Client: The target is a flavodoxin/nitric oxide synthase from Methanolacinia: MKSLIVYHSETGNTRRVAEYIHEKTDSDIIELNPEKKYSRIGMYTSGIKRALMQQGDEIGISNIDLSNYDIVIIGTPVWGGHPTPVVNAGLGIIKEAKGKKAVAFATYRGSEGETLNILRKRLEDAGMNVLGAYGFSEKETEDSGKIDEMIKEAGL

The starting nanobody, numbered sequentially along its chain, is: QVQLQESGGGLVQPGGSLRLSCAASGSLSGNYIMGWYRQDPGKGRELVALIDDDGDTNYAGSVKGRFTISRDNAKNTVYLEMSSLKPEDTAVYYCNAFLYWGLSDFRQFWGQGTQVTVSS

Here is the predicted structure of the unmutated complex.
């Protein structure tokens, strides 16, 4: 099974989960980055508002082509109970998604809010078969047992 | 504590119009987003429209150009003006308020819902 990990991370929690999956499963991996780097103040002010409004930010790539993959794994930090604007933009540039499998995960400090529901809906609207959506608290991003459960359900 | 009360739902023929209202009781202090979601029984809620405290809006693609969200901050009320209604717009419509103070600090409030039925 050919797999692709696509994620955004600003503080490293989401990256830690994504890199563990990459190393454990030999999947390909893409980190999404905002074209204009976030300041800490910008994240807590205009950035969170854009996440809550379900807006996308400019990212440095224009295409995520799933033609050579069977499954995509989408990872996001939680901003105000929502995916980041970077992930919103990334979801909008996925190509050849219809009929492919998907798994979503989110990393959070307080609560995951609507994040997993939004990711599932967006992936299903793209015609994908969502196998699961997983929340990881900050401590759980270092819990290999929980990450292994997600890997197993994805058939990796 | 915020309580949300929807009104304005009903039965309408295809091509018709409705105006939903959502009155918030309590204090909406700080940073907040309000919006409308809709849901059929047994399905997940889907976004319809959002409006922030500055009046900026975002719409689901399926309703863009047909629906208009607005707010009256003096009355703590959000409206959804729906036009060119289609049978697929049939759903329970829920008002939502999302209060936030940081990336991890937020409170979410839902109304009880109002039924919109578009049928010939």
């Amino acid at each position: 099974m050919k797999s692709l990990i696509v994620y955004h991370s600003e503080t490293g929690n989401t990256r830690r989960v994504a890199e563990y999956i990459h190393e454990k499963t030999d999947s390909d991996i893409i980190e999404l980055n905002p074209e204009k780097k976030y300041s800490r103040i910008g994240m807590y002010t205009s950035g969170i508002k854009r996440a809550l409004m379900q807006q996308g930010d400019e990212i440095g790539i224009s295409n995520i082509d799933l033609s050579n993959y069977d499954i995509v794994i989408i990872g996001t930090p939680v901003w105000g109970g929502h995916p980041t604007p970077v992930v919103n933009a990334g979801l909008g540039i996925i190509k050849e998604a219809k009929g492919k499998k998907a798994v979503a995960f989110a990393t959070y400090r307080g609560s995951e809010g609507e994040t997993l529901n939004i990711l599932r809906k967006r992936l299903e609207d793209a015609g994908m078969n969502v196998l699961g959506a997983y929340g990881f608290s900050e401590k759980e991003t270092e819990d290999s047992g929980k990450i292994d459960e997600m890997i197993k359900e994805a058939g990796l | 504590q915020v309580q949300l009360q929807e009104s304005g739902g009903g039965l309408v023929q295809p091509g018709g119009s409705l105006r939903l209202s959502c009155a918030a009781s309590g204090s909406l202090s700080g940073n907040y987003i309000m919006g409308w979601y809709r849901q059929d029984p047994g399905k997940g809620r889907e976004l319809v429209a959002l409006i922030d405290d500055d009046g900026d809006t975002n719409y689901a693609g399926s309703v863009k150009g047909r629906f208009t969200i607005s707010r009256d901050n003096a009355k703590n009320t959000v409206y959804l003006e729906m036009s060119s209604l289609k049978p697929e717009d049939t759903a329970v419509y829920y008002c939502n308020a999302f209060l936030y103070w940081g990336l991890s600090d937020f409170r979410q409030f839902w109304g009880q819902g109002t039924q919109v039925t578009v049928s010939s």

Consultant: Every structure and binding effect discussed here is a computational prediction, not a measurement.

Client: How would you categorise Phe106 to Ser in the binder's CDR3: affinity-enhancing, affinity-reducing or affinity-neutral?

Consultant: Affinity-reducing, by prediction. The ring lies across the target's Gly80, Gly81, Ser111 and Gly113, while serine reaches only Gly80. Glycines leave backbone exposed, which probably suits a broad, flat side chain. A new backbone hydrogen bond from binder Ser104 to target Ser111 does not compensate. The starting design stays as the reference.

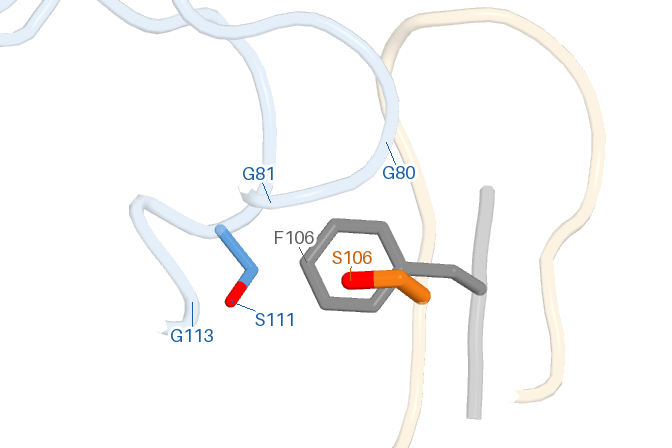
Phe106 to Ser near target Gly80, Gly81, Ser111 and Gly113, with the old side chain gray, the new one orange and target residues blue. Here and below, any dashes link polar atoms that lie close in one sampled model; the text follows the consensus of the predictions, so the two can differ.

Client: Is Phe98 to Leu with Leu103 to Ile, both in CDR3, beneficial, detrimental or neutral?

Consultant: Beneficial, as modelled. Leu98 keeps the target's Leu52 and Gly80 but gives up His82. Ile103 keeps target Met43, Tyr44 and Trp79, losing Ile48 and a backbone hydrogen bond to Gly80. The binder repositions, bringing its Leu47 against target Met53 and its Leu50 against Leu52. Better hydrophobic fit may explain the gain, though neither change can be credited alone. This variant becomes the reference.

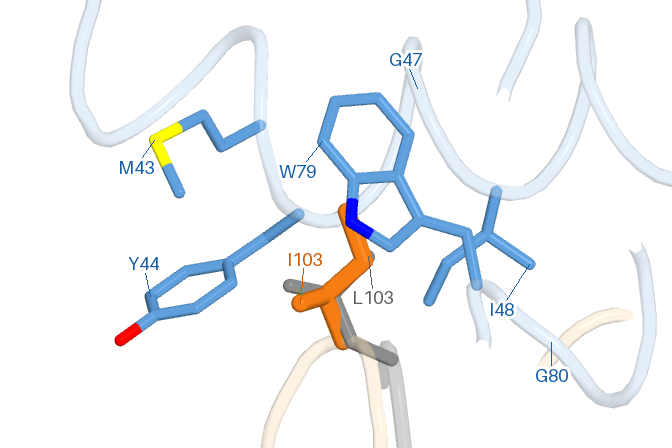
Leu103 to Ile among target Met43, Tyr44, Ile48 and Trp79.

Client: Could Tyr100 to Asn with Ser104 to Asn weaken the interaction?

Consultant: Yes, the prediction is weaker binding, so neither is kept. Tyr100 covers the target's helical Tyr44, Thr45 and Ile48 and hydrogen-bonds to Thr45; asparagine retains only Ile48. Asn104 trades hydrogen bonds with the target backbone at Val78 and Gly110 for one at Arg109. Losing the ring's coverage is a plausible cause, but the two effects are entangled.

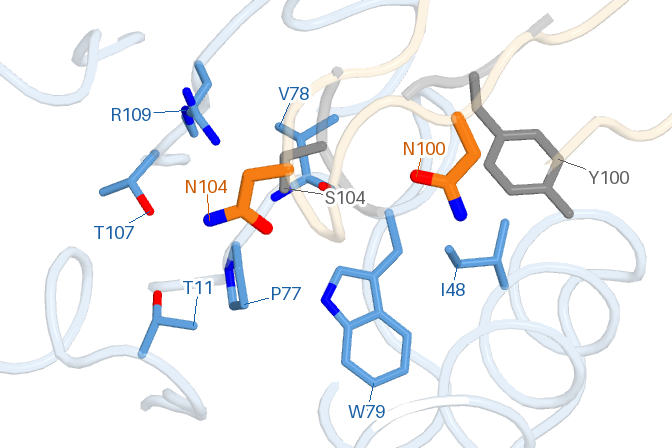
Ser104 to Asn and Tyr100 to Asn, with target Ile48, Val78, Trp79 and Arg109.

Client: Will Tyr59 to Lys, in CDR2, let the binder engage the target more strongly?

Consultant: No, less strongly in the model, and the reference stands. Tyrosine only grazes the target's Met53, and lysine finds no lasting partner. Binder Asn58 also loses Met53, and Ser104 its hydrogen bonds to target Val78 and Gly110, so the effect may be indirect.

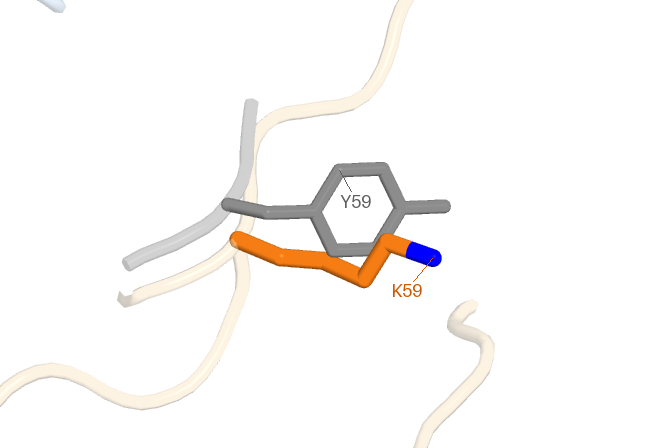
Tyr59 to Lys, with no target residue close enough to draw.

Client: Which category fits Asn58 to Trp, also in CDR2?

Consultant: Affinity-enhancing, the prediction says. Asparagine hydrogen-bonds to the target's Lys49 and touches Met53; the large indole rests against Gln54 instead. The binder settles differently, with its framework Tyr37 meeting target Glu114 and its Arg45 forming a salt bridge there. The benefit may come from that new seating as much as from the ring itself. Trp58 joins the reference.

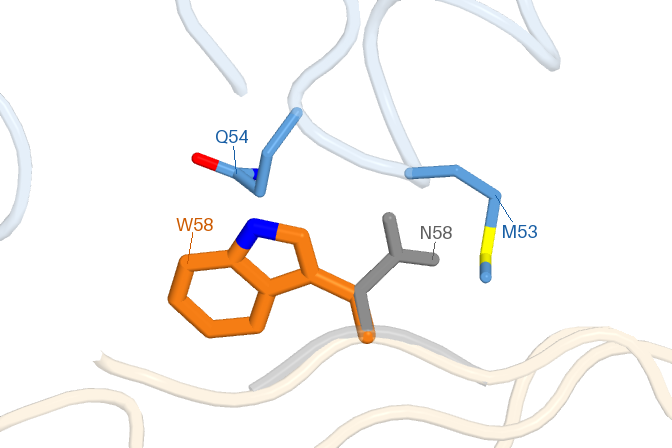
Asn58 to Trp near target Met53 and Gln54, with the old binder laid onto the new pose.

Client: What label would you give Leu50 to Tyr, in CDR2, with Ile103 to Val?

Consultant: Beneficial, according to the calculation, and both carry forward. Leu50 touches only the target's Met53, whereas tyrosine spans Lys49, Leu52 and Met53. Val103 preserves the contacts isoleucine has in the reference and adds target Gly47. The binder moves again, and its Tyr37 gains a hydrogen bond to target His82. Wider coverage of the helix may help, but neither change is isolated.

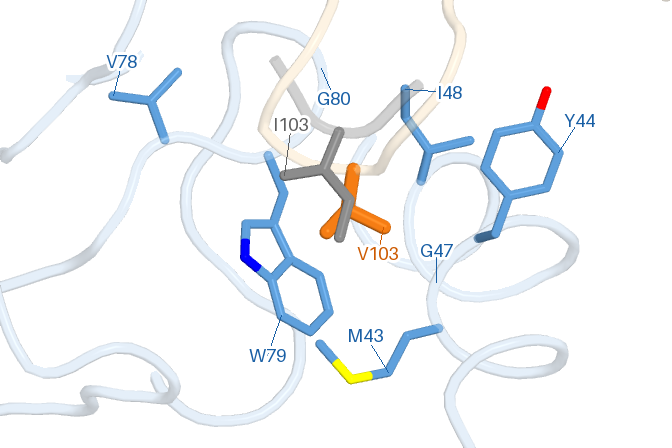
Ile103 to Val beside target Met43, Gly47, Ile48, Trp79 and Gly80.

Client: Might Gly102 to Ile with Asp105 to Gln, both in CDR3, weaken binding?

Consultant: Yes, that is the expected result, so both are dropped. Isoleucine leans on the target's Tyr44, which glycine hardly reaches. Gln105 stays against target Arg109 but, being uncharged, cannot keep aspartate's salt bridge, which may be the cost. Binder Ser104 also loses its hold on target Val78 and Arg109.

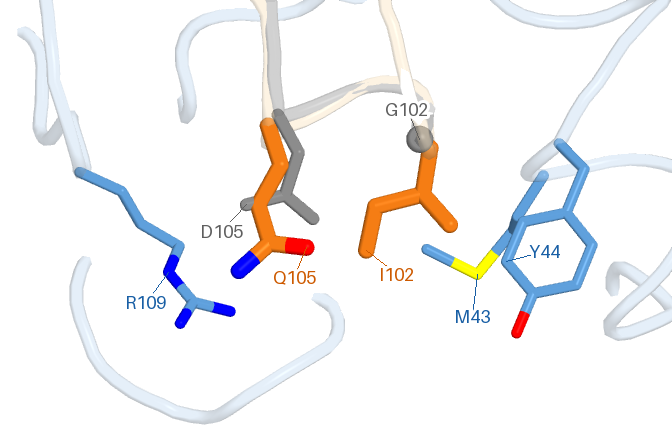
Asp105 to Gln and Gly102 to Ile, with target Met43, Tyr44 and Arg109.

Client: Will Trp58 to Ile with Ser104 to Tyr give stronger engagement?

Consultant: No, predicted engagement is far weaker, and the reference is unchanged. There, Trp58 now lies against the target's Met53, and Ser104 hydrogen-bonds to the Val78 backbone beside Arg109. The variant cannot be placed reliably, so its contacts are unknown. Either shrinking position 58 or crowding position 104 could be responsible.

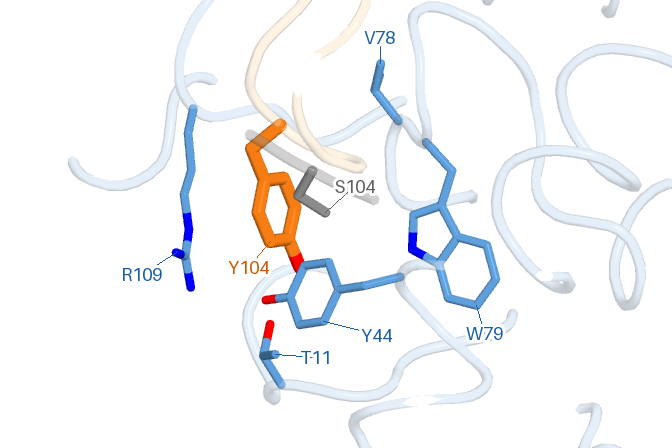
Ser104 to Tyr, with target Val78, Trp79 and Arg109.

Client: How do you categorise Trp58 to Gly with Leu98 to His?

Consultant: Strongly affinity-reducing in the prediction, with no trustworthy binding arrangement, so neither is retained. Glycine removes the side chain that covers the target's Met53, and histidine puts a polar ring where leucine meets target Gly80. Both could erode hydrophobic contact, in unknown proportions.

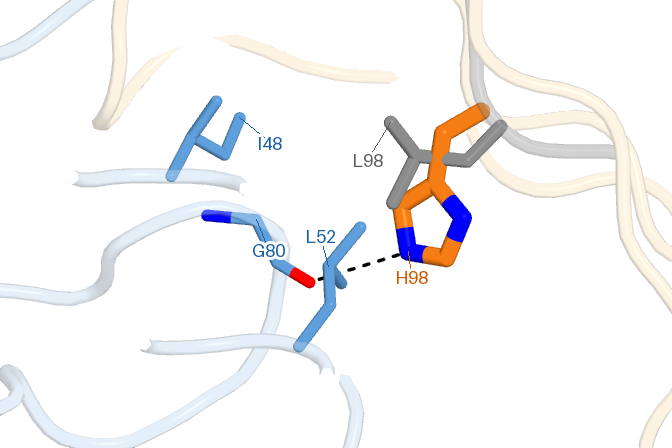
Leu98 to His near target Ile48, Leu52 and Gly80.

Client: Which label suits Gly102 to Ser by itself?

Consultant: Neutral, as computed, so the reference keeps glycine. Serine adds contact with the target's Tyr44, while binder Ser104 lets go of target Val78 and Arg109. Those same losses accompany the earlier Ile102 and Gln105 pair, which suggests they do not by themselves explain that variant's decline.

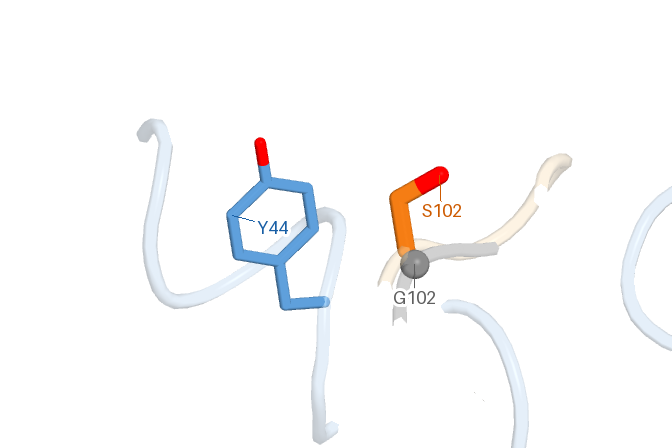
Gly102 to Ser beside target Tyr44.

Client: Could Trp58 to Leu with Gly102 to Trp weaken the interaction?

Consultant: Yes, it is predicted to weaken it greatly, and both are discarded. No dependable complex emerges. Leucine offers the target's Met53 less surface, and tryptophan may be too bulky where glycine skims target Tyr44 and Ile48. Each of these variants lacking Trp58 fares badly, hinting that it matters, but each carries a second change.

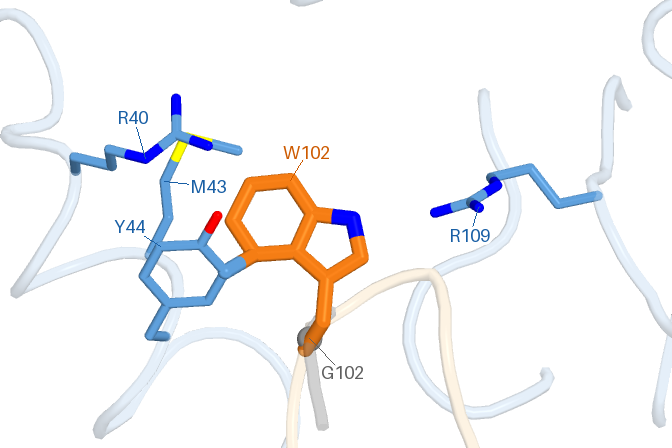
Gly102 to Trp, with target Arg40, Met43, Tyr44 and Arg109.

Client: Will Tyr100 to Ile let the binder hold the target more strongly?

Consultant: No, much less strongly by prediction, so tyrosine stays. Isoleucine keeps the target's Ile48 and adds Ile41 and Thr45, but the binder shifts. Its Tyr37 loses the hydrogen bond to target His82, and its Arg45 comes away from Glu114. A branched side chain seems to seat the binder differently from a flat ring, gaining local contact at the framework's expense.

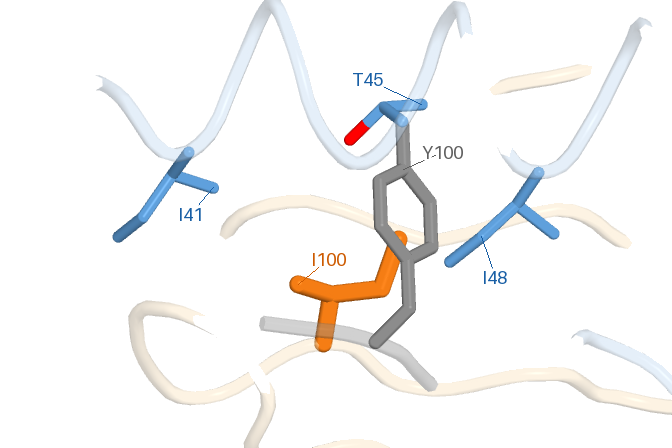
Tyr100 to Ile near target Ile41, Thr45 and Ile48, with the old binder laid onto the new pose.

Client: What category applies to Ile33 to Phe, in CDR1, with Trp101 to Leu, in CDR3?

Consultant: Sharply affinity-reducing, as modelled, and neither is adopted. In the reference, Ile33 fits against the target's Lys49 and Leu52, while Trp101 only brushes Tyr44. Phenylalanine might crowd the helix, or Trp101 might support its own loop, but without a credible placement the contacts cannot tell us.

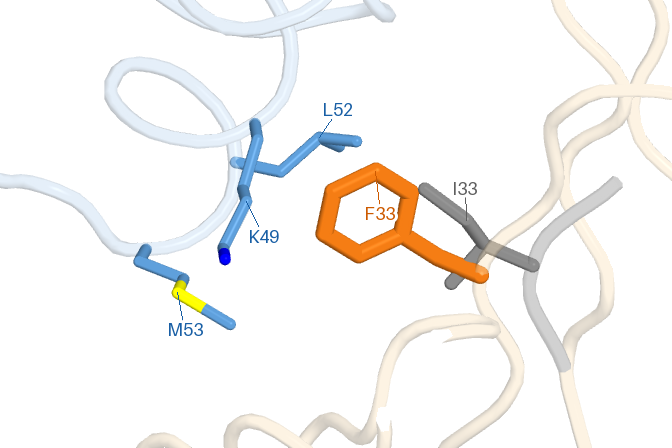
Ile33 to Phe beside target Lys49, Leu52 and Met53.

Client: Is Val103 to Phe beneficial, detrimental or neutral?

Consultant: The prediction is beneficial, making this the reference. Phenylalanine keeps the target's Met43 and Trp79 and the backbone hydrogen bond to Gly80, while exchanging Gly47 and Ile48 for Tyr38 and Tyr44. This hydrophobic site is rich in aromatic residues, and a ring probably fills it better than valine does.

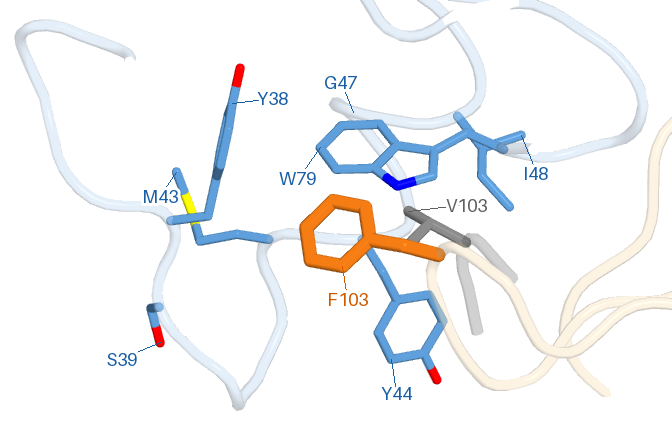
Val103 to Phe among target Tyr38, Met43, Tyr44 and Trp79.

Client: Could Leu98 to Phe, restoring the starting residue, weaken binding?

Consultant: Yes, it is expected to, so leucine remains. The ring keeps the target's Gly80 and reaches Gly81 and His82, but leaves Leu52. The binder is displaced, breaking hydrogen bonds from its Asn31 to target Tyr44 and from its Tyr37 to His82. The smaller leucine appears to fit this arrangement better.

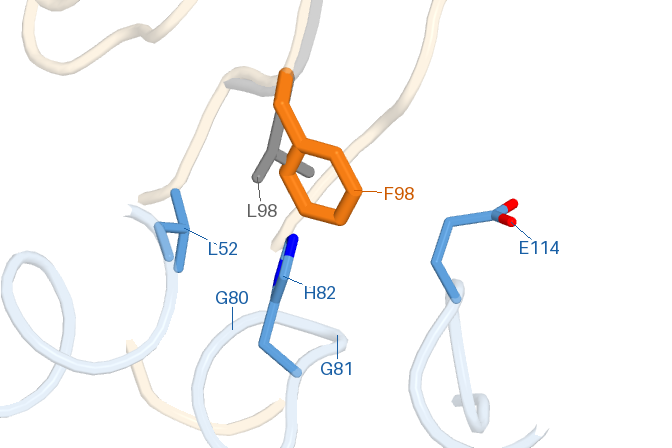
Leu98 to Phe near target Leu52, Gly80, Gly81 and His82, with the old binder laid onto the new pose.

Client: Will Asp52 to Glu, in CDR2, strengthen engagement?

Consultant: No, computed binding is far weaker, with no convincing position for the binder, so aspartate stays. It forms a salt bridge with the target's Lys49. Glutamate has the same charge and is one methylene longer, which suggests that reach and geometry matter here.

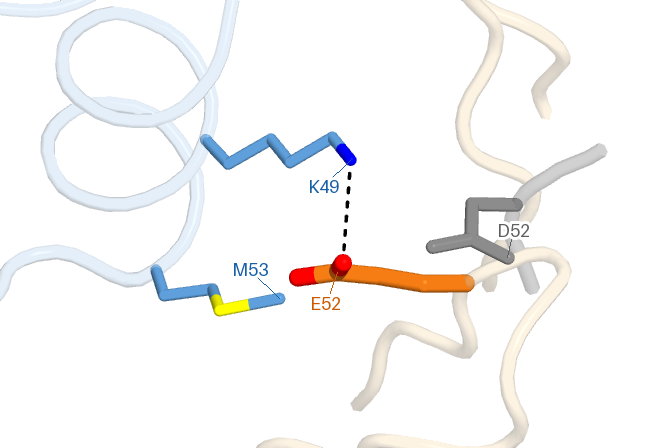
Asp52 to Glu beside target Lys49 and Met53.

Client: How would you categorise Tyr100 to Phe?

Consultant: Affinity-neutral in the prediction, leaving the reference as it is. Both rings lie against the target's Tyr44, Thr45 and Ile48. Given the isoleucine result, the ring seems important and its hydroxyl dispensable.

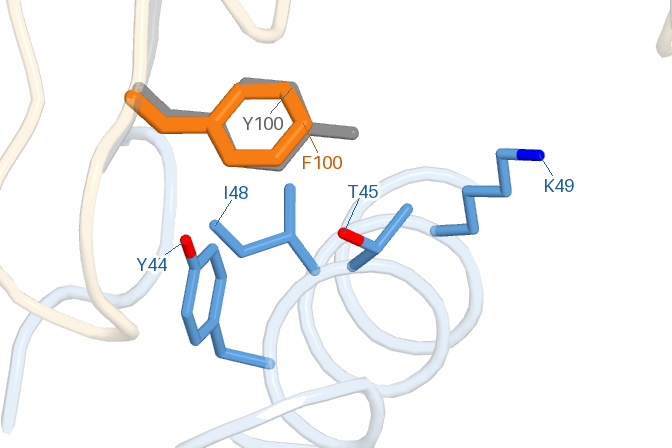
Tyr100 to Phe against target Tyr44, Thr45 and Ile48.

Client: Which design comes out best overall?

Consultant: The one carrying Leu50 to Tyr, Asn58 to Trp, Phe98 to Leu and Leu103 to Phe. It has a confidently modelled interface and is predicted to bind far better than the start: QVQLQESGGGLVQPGGSLRLSCAASGSLSGNYIMGWYRQDPGKGRELVAYIDDDGDTWYAGSVKGRFTISRDNAKNTVYLEMSSLKPEDTAVYYCNALLYWGFSDFRQFWGQGTQVTVSS

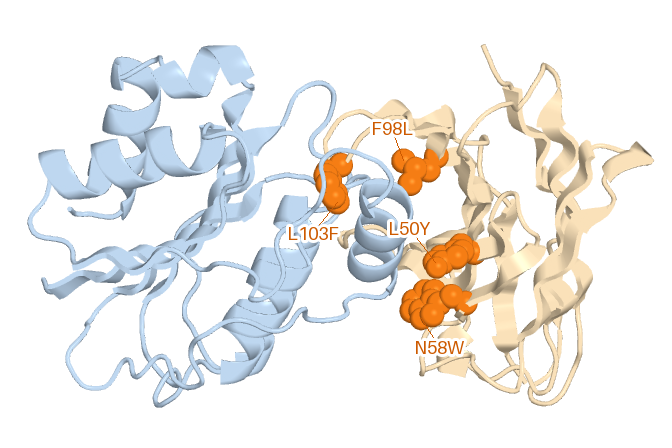
The final complex, with the target pale blue, the binder pale orange and side chains that differ from the start as orange spheres.

Client: What does this target want from a binder?

Consultant: The predictions favor aromatic side chains at three CDR3 positions: 103 among the target's Tyr38, Met43, Tyr44 and Trp79, 100 along the helix at Tyr44, Thr45 and Ile48, and 106 over Gly80 and Gly81. Binder position 98 prefers leucine to phenylalanine, and 102 tolerates glycine or serine.

The target's Lys49, Leu52 and Met53 patch is served by binder Ile33, Tyr50 and Trp58, with a short acidic Asp52 paired to Lys49. Binder Ser104 and Asp105 beside target Arg109 look worth keeping, though they only change in pairs, as do the framework contacts with target His82 and Glu114, which only shift indirectly.

The predictions argue against removing the rings at binder positions 59, 100 and 106, lengthening Asp52 and, less certainly, shrinking Trp58. Extra local contact is a poor bargain when it unseats the rest of the binder.